Edits to a nanobody designed against a bacterial toxin-antitoxin translational repressor

The nanobody covered a surface made of a short strand, a neighboring helical face and nearby loops, with charged and nonpolar side chains lying close together. This surface belonged to the cytotoxic translational repressor of a bacterial toxin-antitoxin stability system, possibly represented here by a single domain. All structures and binding outcomes were predicted by computation, and none came from an assay.

Target sequence: MPAKVPPFKLQFETIFLESYSRLKPTEQKVIDKAVRRLTTNPRHPSLAIHKAKNAEGKYAEGGNDVFIAYASKSLRVTFEYGPKPGMIAFRNCGYHETCERKI

Starting nanobody sequence: QVQLQESGGGLVQAGGSLRLSCAASGTILSTRPTGWYRQAPGKEREFVATIDDDGRLQYADSVKGRFTISRDNAKNTVYLQMNSLKPEDTAVYYCAVRESYTGVGFYWGQGTQVTVSS

Backbone model:
């Protein structure tokens, strides 16, 4: 039911938390905004979500797909759906080079 | 309004232990992820440990096996038990709690200093 999606419950992987903590406060705010948009509307155009080509996720709930969202021109968030219905698991965040190394 | 009060920091010799506390008002810690971060002089803030509303625990690799996060729901308080302390654990330790499941950002405490001497 994509027109109105209930807020997703969020889970954060350890790598995401580590990467987030290394970002400057202004960069953290950019990531926070992207996370909020993902939580309420994953189809928001600013997120420009696409499937990661050579990454496999942990959770069958999301088809084992890993997704990449834009938080800004330079900042990314990686995630998958799951582990349960109505949940999003955030995998990593940061500058796109860093995210690509540990998607 | 949310208030977080850290306590339990201090000076301790290497190999020693400390227990940090984070008491909260204006939010219920058992309903959202809560955790500890630290910042050493000249370094960026780093993740230490978190406990979520389901009781799931996460630790930074640098503290696994030495630190334990726990929560006392009756006291609305989160703890960090720090054992086998090393000089590199010296930092200001901050408590952080998620604003909501669907919101962004954290409420942060003021921090408590931990100093580990060799």
């Amino acid at each position: 039911m994509p027109a109105k999606v209930p807020p997703f419950k969020l889970q954060f992987e350890t790598i995401f938390l580590e990467s987030y903590s290394r970002l400057k406060p202004t960069e953290q705010k950019v990531i926070d905004k992207a996370v909020r948009r993902l939580t309420t509307n994953p189809r928001h155009p600013s997120l420009a979500i696409h499937k990661a080509k050579n990454a496999e996720g942990k959770y069958a709930e999301g088809g084992n797909d890993v997704f990449i969202a834009y938080a800004s021109k330079s900042l990314r968030v990686t995630f998958e759906y799951g582990p349960k219905p109505g949940m999003i698991a955030f995998r990593n965040c940061g500058y796109h080079e860093t995210c690509e190394r540990k998607i | 309004q949310v208030q977080l009060q850290e306590s339990g920091g201090g000076l301790v010799q290497a190999g020693g232990s400390l227990r940090l506390s984070c008491a909260a008002s204006g939010t219920i810690l058992s309903t959202r992820p809560t955790g500890w971060y630290r910042q050493a002089p000249g370094k960026e803030r780093e993740f230490v440990a978190t406990i979520d509303d389901d009781g799931r625990l996460q630790y930074a690799d640098s503290v696994k096996g030495r630190f334990t996060i726990s929560r006392d729901n009756a006291k609305n308080t989160v703890y960090l038990q720090m054992n086998s302390l090393k000089p590199e654990d010296t930092a200001v330790y901050y408590c952080a709690v998620r604003e909501s499941y669907t919101g962004v950002g954290f409420y942060w405490g003021q921090g408590t200093q931990v100093t580990v001497s060799s």

Residues were numbered sequentially along each chain, without an antibody numbering scheme. In the starting model, the binder's CDR2 loop lay along the target strand, with D53 and D54 forming salt bridges to target K9 and R56 to target E13. Its CDR3 loop reached target residues including F12, Y20, D32 and V35. Binder framework residues Y37, R45 and F47 met the helical stretch from target T14 to S21. Each design was made by editing the current lead, initially the starting nanobody, and was compared with that lead.

Design 1. P33L in CDR1 and R98Q in CDR3 together came out ahead in the prediction. Binder P33 had made no stable contact, whereas leucine lightly touched target F12 and L17. Binder R98 had packed against F12, which glutamine only grazed. Elsewhere, binder Q58 gained a hydrogen bond to the backbone of target T14, while binder V104 and F106 lost their packing on target V35 and Y20, respectively. Adding a nonpolar side chain and removing a charge may both have suited the surroundings of F12, but their effects were not separated. Both edits were carried into the new lead.

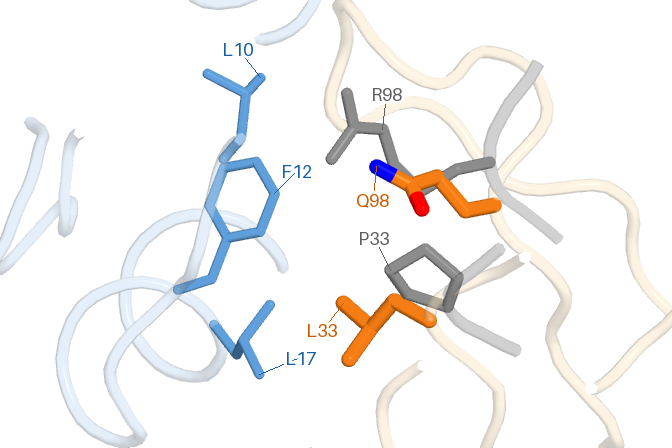
Binder edits P33L and R98Q near target L10, F12 and L17, with old side chains in gray, new ones in orange and target residues in blue. Only one of the repeated predictions is pictured each time, with dashes for its possible hydrogen bonds; the text counts only contacts that most of the models share.

Design 2. V104S and G105N, both in CDR3, were computed to be strongly unfavorable, and no reliable binding pose emerged. Binder V104 had packed against target F12, F16, Y20 and D32, while G105 had skimmed Y20 and D32. A small, polar serine was probably a poor match for this largely aromatic patch, although asparagine could also have altered the loop. Neither edit was kept.

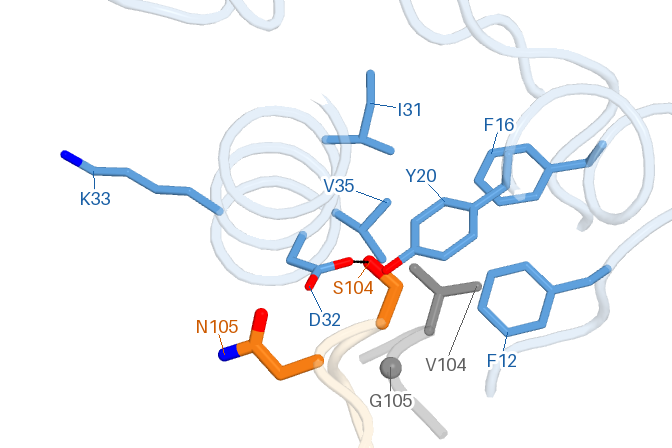
Binder edits V104S and G105N with target F12, F16, Y20 and D32.

Design 3. With R56Y in CDR2, the design came out far behind in the prediction and could not be placed confidently on the target. The arginine had packed against target Q11, hydrogen-bonded to the backbone of F12 and formed a salt bridge with E13. Tyrosine offered bulk and a hydroxyl group but no positive charge for E13, a plausible reason for the decline. The lead retained R56.

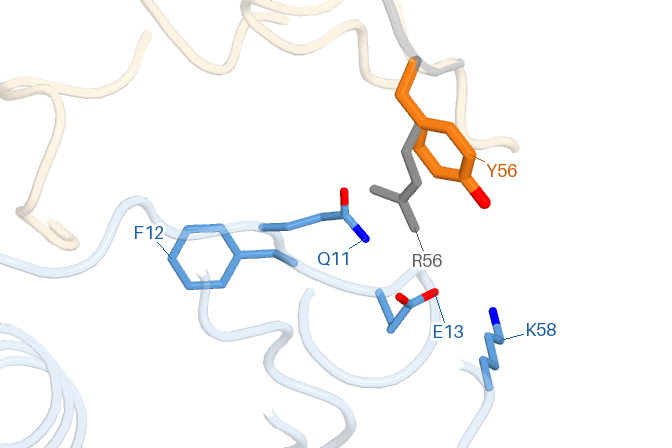
Binder edit R56Y, laid onto the earlier design's pose, beside target Q11, F12, E13 and K58.

Design 4. R56I, at the same CDR2 position, was computed to be highly unfavorable and left the pose uncertain. Isoleucine is short, branched and nonpolar, so it could supply neither the salt bridge to target E13 nor a side-chain hydrogen bond to the F12 backbone. Hydrophobic bulk appeared to be no substitute for arginine at this polar site, and the edit was dropped.

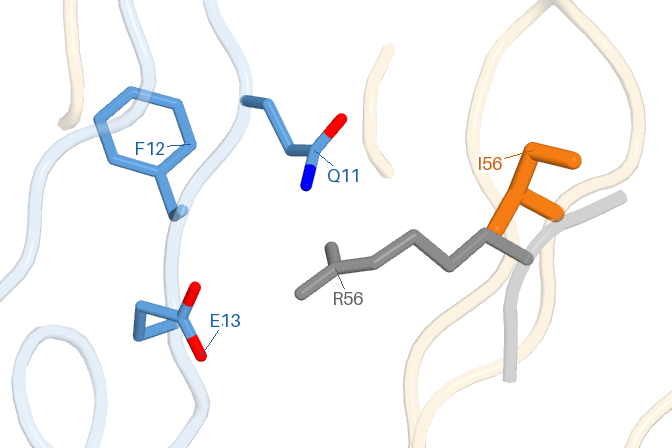
Binder edit R56I beside target Q11, F12 and E13.

Design 5. Pairing D52K in CDR2 with T102N in CDR3 put the design far behind in the prediction, without a dependable pose. Binder D52 had no persistent target contact, and T102 had packed against target T39. Reversing the charge next to binder D53 and D54 may have weakened their attraction to target K9, but a cost from asparagine could not be excluded. Both edits were discarded.

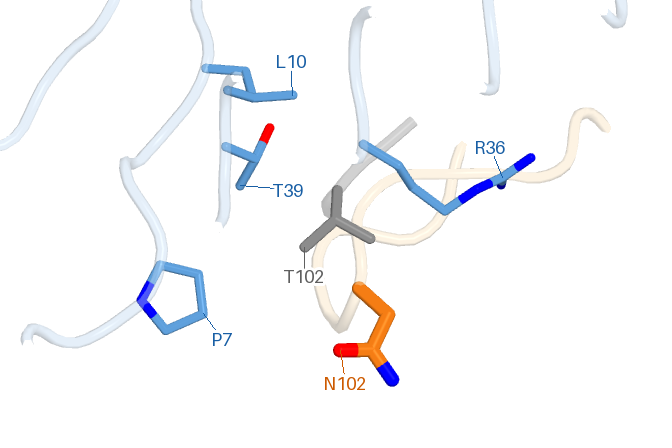
Binder edit T102N, laid onto the earlier design's pose, near target P7, L10, R36 and T39.

Design 6. The CDR1 edit L33F was computed to be very unfavorable, with no well-defined placement on the target. Leucine had only brushed target F12 and L17, so the loss of that contact alone hardly explained the result. The larger, rigid phenylalanine ring may have crowded a space that accommodated proline or leucine. L33 stayed in the lead.

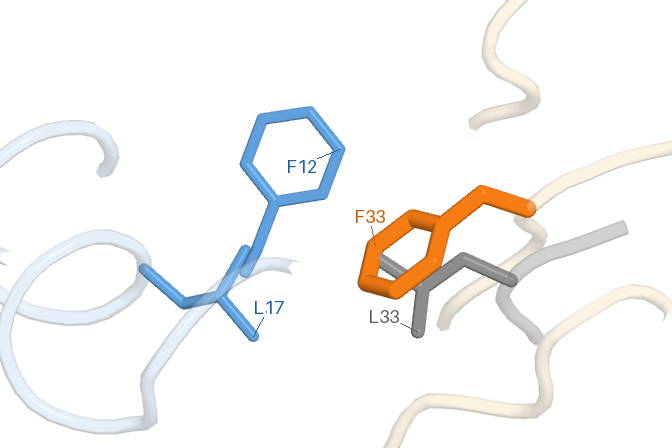
Binder edit L33F next to target F12 and L17.

Design 7. G105R in CDR3 came out ahead in the prediction. Glycine, which has no side chain, had made only glancing contact with target Y20 and D32. Arginine packed against D32 and formed a salt bridge with it. The gain probably came from giving this acidic helix residue an oppositely charged partner long enough to reach it. R105 joined L33 and Q98 in the current lead.

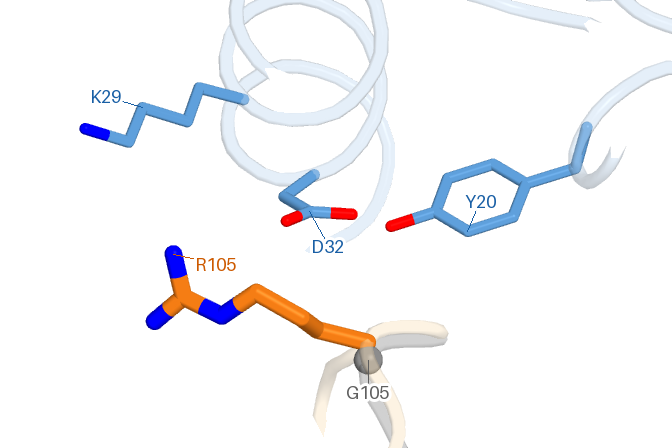
Binder edit G105R with target Y20, K29 and D32.

Design 8. The adjacent CDR2 edits D53E and D54T were computed to be unfavorable. Each aspartate had formed a salt bridge with target K9, and neither replacement held a stable target contact. Threonine removed a negative charge, while glutamate preserved one on a longer side chain, suggesting that pairing with K9 depended on geometry as well as charge. The aspartates were retained.

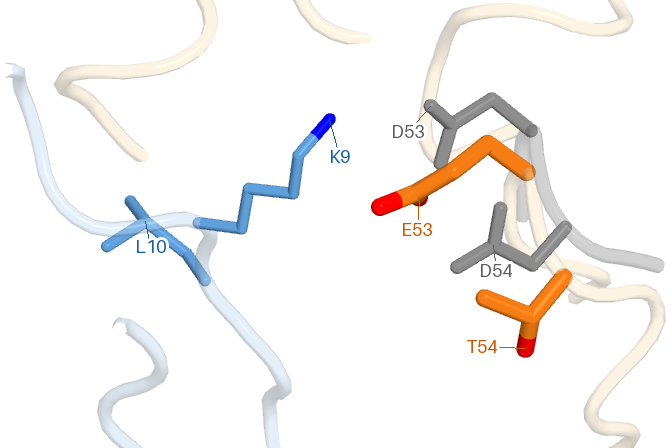
Binder edits D53E and D54T near target K9 and L10.

Design 9. R56K in CDR2, combined with T102P in CDR3, came out far behind in the prediction and yielded no trustworthy pose. In the lead, binder R56 packed against target Q11 and paired with E13, while T102 rested on target T39. Lysine preserved the charge but lacked arginine's broad hydrogen-bonding group, and proline restricted the CDR3 backbone. Either change could have been responsible, and neither was adopted.

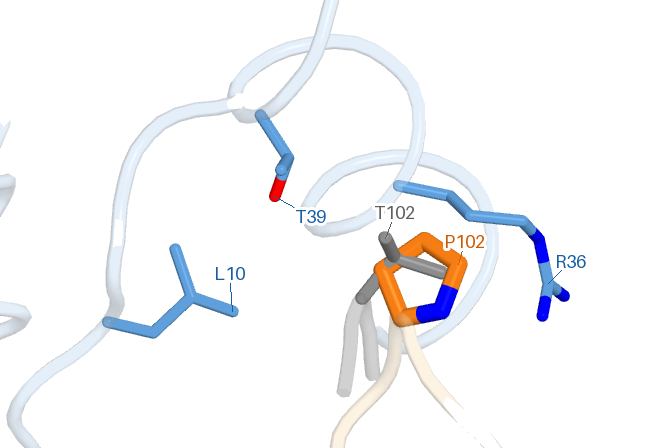
Binder edit T102P near target L10, R36 and T39.

Design 10. On its own, D53N in CDR2 was computed to be strongly unfavorable. Asparagine is about the size of aspartate but neutral, and the salt bridge to target K9 gave way to no lasting contact. Together with design 8, this suggested a need for a short, acidic side chain here. The contacts did not explain why this edit cost more than that double replacement. The lead was unchanged.

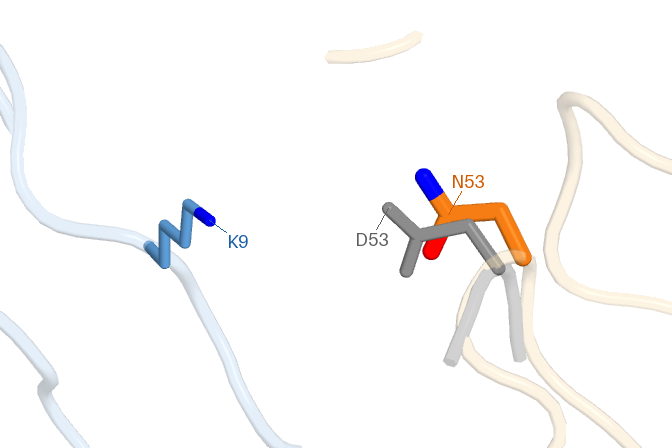
Binder edit D53N beside target K9.

Design 11. A design carrying Q58R in CDR2 and F106L in CDR3 came out far behind in the prediction, and its pose was unresolved. Binder Q58 had hydrogen-bonded to the backbone of target F12 and T14 and to the T14 side chain, while packing against E13. Binder F106 had no consistent target contact in this lead. Arginine may have been too long for the site, or leucine may have changed the support for CDR3. Both edits were set aside.

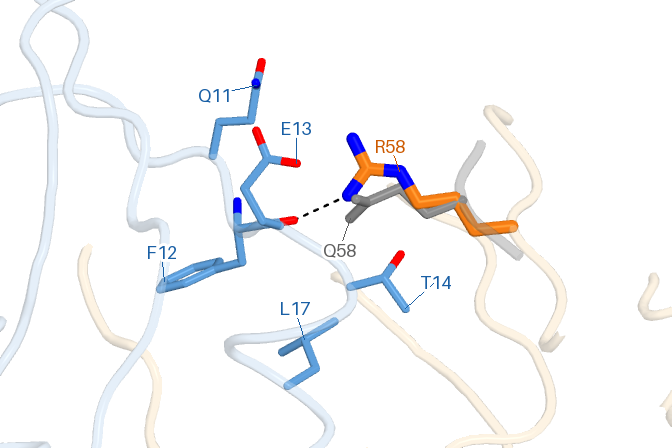
Binder edit Q58R near target F12, E13, T14 and L17.

Design 12. D54E and R56P, both in CDR2, were computed to be unfavorable by a wide margin, and no credible pose was found. Binder D54 had paired with target K9, and R56 had contacted target Q11 and E13. Proline removed the charge facing E13 and constrained the backbone, while glutamate lengthened the side chain facing K9. Given the earlier R56 results, losing arginine might have been sufficient. Neither edit went forward.

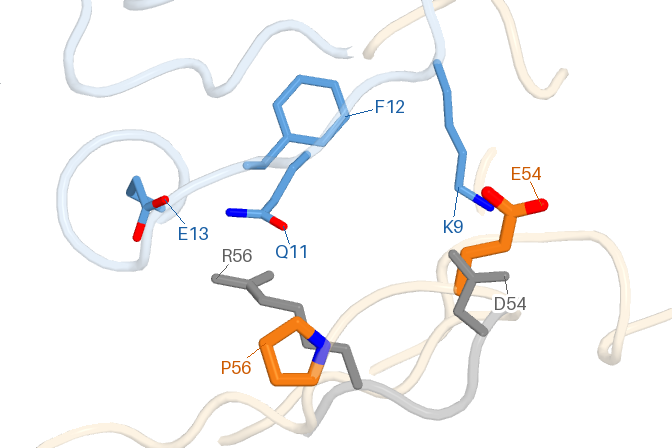
Binder edits D54E and R56P, laid onto the earlier design's pose, with target K9, Q11, F12 and E13.

Design 13. The single CDR2 edit D52H left the design far behind in the prediction, with no reliable pose. Because binder D52 had no stable target contact, direct contacts did not account for this. Histidine, like lysine in design 5, added bulk and removed a negative charge, which may have disturbed the loop presenting D53, D54 and R56. D52 was kept.

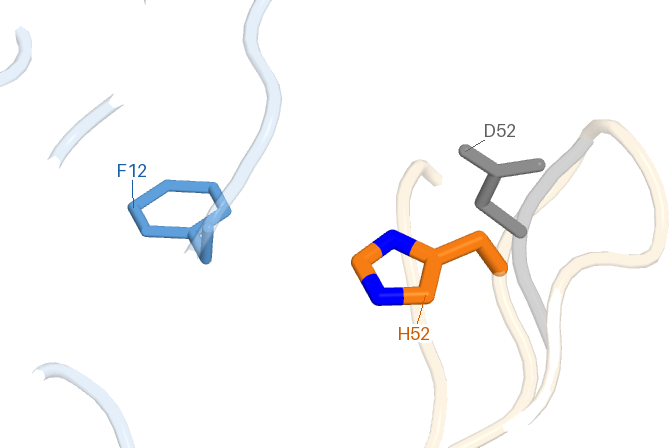
Binder edit D52H near target F12.

Design 14. R56Y in CDR2, now made in the lead containing R105, was computed to be strongly unfavorable. As in design 3, the pose became uncertain when the residue that packed on target Q11 and paired with E13 was replaced. The salt bridge available to CDR3 at target D32 apparently could not compensate, and R56 remained.

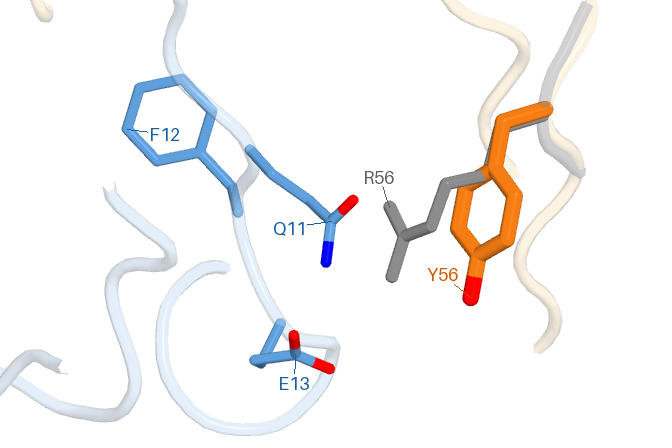
Binder edit R56Y, laid onto the earlier design's pose, beside target Q11, F12 and E13.

Design 15. With V104P in CDR3, the design came out far ahead in the prediction. Proline preserved valine's packing against target F12, F16 and Y20 and exchanged contact with D32 for contact with the nonpolar V35. Binder L33 now packed against target L17. Binder T102 lost its packing on target T39, and R105 lost its packing on D32 but kept the salt bridge. The compact proline ring probably fitted the aromatic patch well and may have stiffened the loop in a suitable shape. P104 entered the current lead.

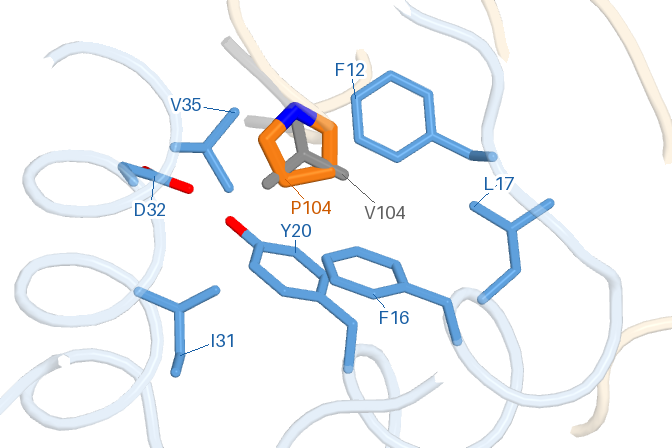
Binder edit V104P among target F12, F16, Y20, D32 and V35.

Design 16. D53S and R56Y, made together in CDR2, were computed to be highly unfavorable and gave no dependable pose. They removed the charges with which these positions had paired with target K9 and E13, respectively. Binder R56 had also packed on Q11 and lain near the like-charged target K58, but any relief of that repulsion seemed insufficient. Other replacements at position 53, and R56Y itself, had already fared poorly, so both edits may have contributed. Neither was retained.

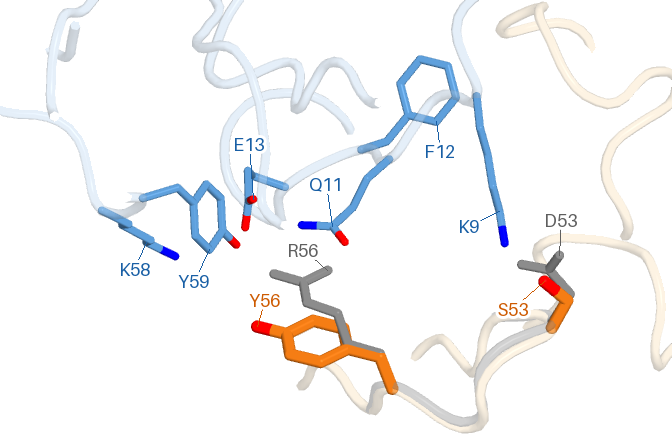
Binder edits D53S and R56Y, laid onto the earlier design's pose, near target K9, Q11, E13 and K58.

Design 17. T102Q in CDR3 was computed to be about neutral. Threonine had been in only slight contact with target L10, V35, R36 and T39, whereas the longer glutamine packed against T39. The firmer contact brought no clear predicted benefit, suggesting that this position contributed little through packing. The lead kept T102.

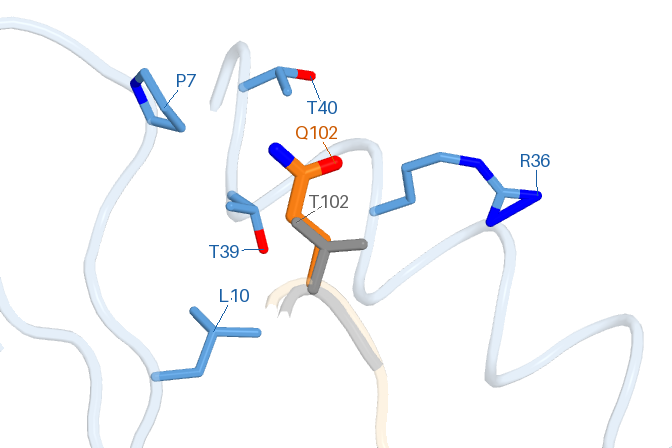
Binder edit T102Q near target L10, R36 and T39.

Design 18. Q58G in CDR2 came out roughly level with the lead in the prediction. Glutamine's hydrogen bonds to target F12 and T14 and its packing on E13 were replaced by a faint contact with T14, while binder T102 regained packing on target T39. Hydrogen bonds can yield little net benefit when they merely replace bonds to water, which may have applied here. The decline in design 11 was thus unlikely to reflect the loss of glutamine alone. Q58 was retained.

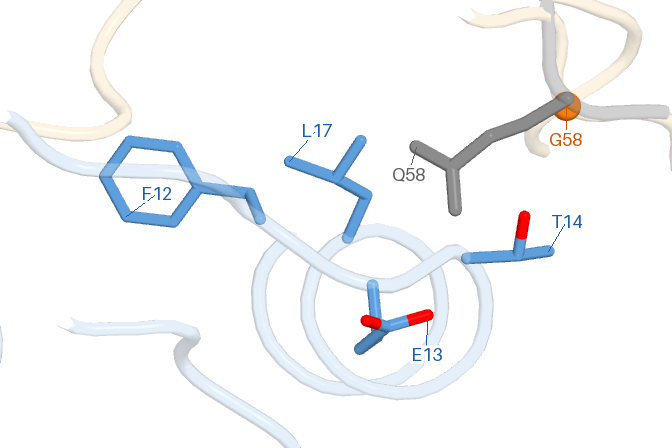
Binder edit Q58G beside target F12, E13, T14 and L17.

The best design overall was design 15, which carried P33L, R98Q, V104P and G105R. It came out far ahead of the starting nanobody in the prediction, and its interface was modelled with confidence.

Final nanobody sequence: QVQLQESGGGLVQAGGSLRLSCAASGTILSTRLTGWYRQAPGKEREFVATIDDDGRLQYADSVKGRFTISRDNAKNTVYLQMNSLKPEDTAVYYCAVQESYTGPRFYWGQGTQVTVSS

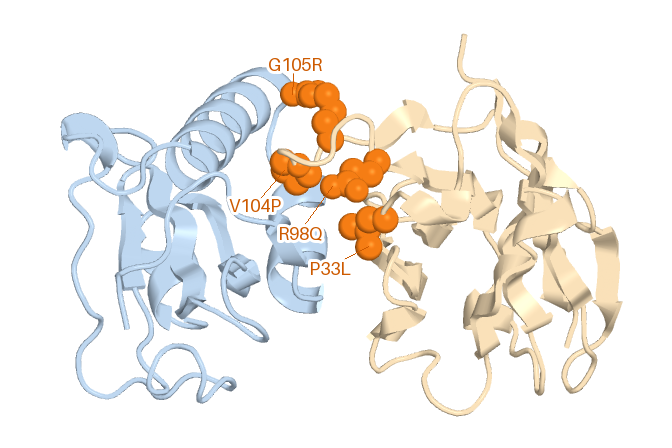
The whole final complex, with the target in pale blue, the binder in pale orange and side chains that differ from the start as orange spheres.

For this target, the predictions favored compact nonpolar packing flanked by well-placed charges. Proline at binder position 104 suited the patch of target F12, F16, Y20 and V35, with leucine at binder position 33 covering F12 and L17. The preferred charged partners were aspartates at binder positions 53 and 54 for target K9, arginine at 56 for target E13 and arginine at 105 for target D32. Binder framework residues Y37, E44 and F47 covered the helix from target T14 to R22, although they were never varied.

The predictions argued against replacing binder R56, neutralizing D53, placing phenylalanine at position 33 or putting a bulkier residue in place of D52, even though D52 made no stable target contact. Serine at 104 with asparagine at 105 was also disfavored. There was more latitude at binder positions 58 and 102, where glycine and glutamine, respectively, left predicted binding essentially unchanged.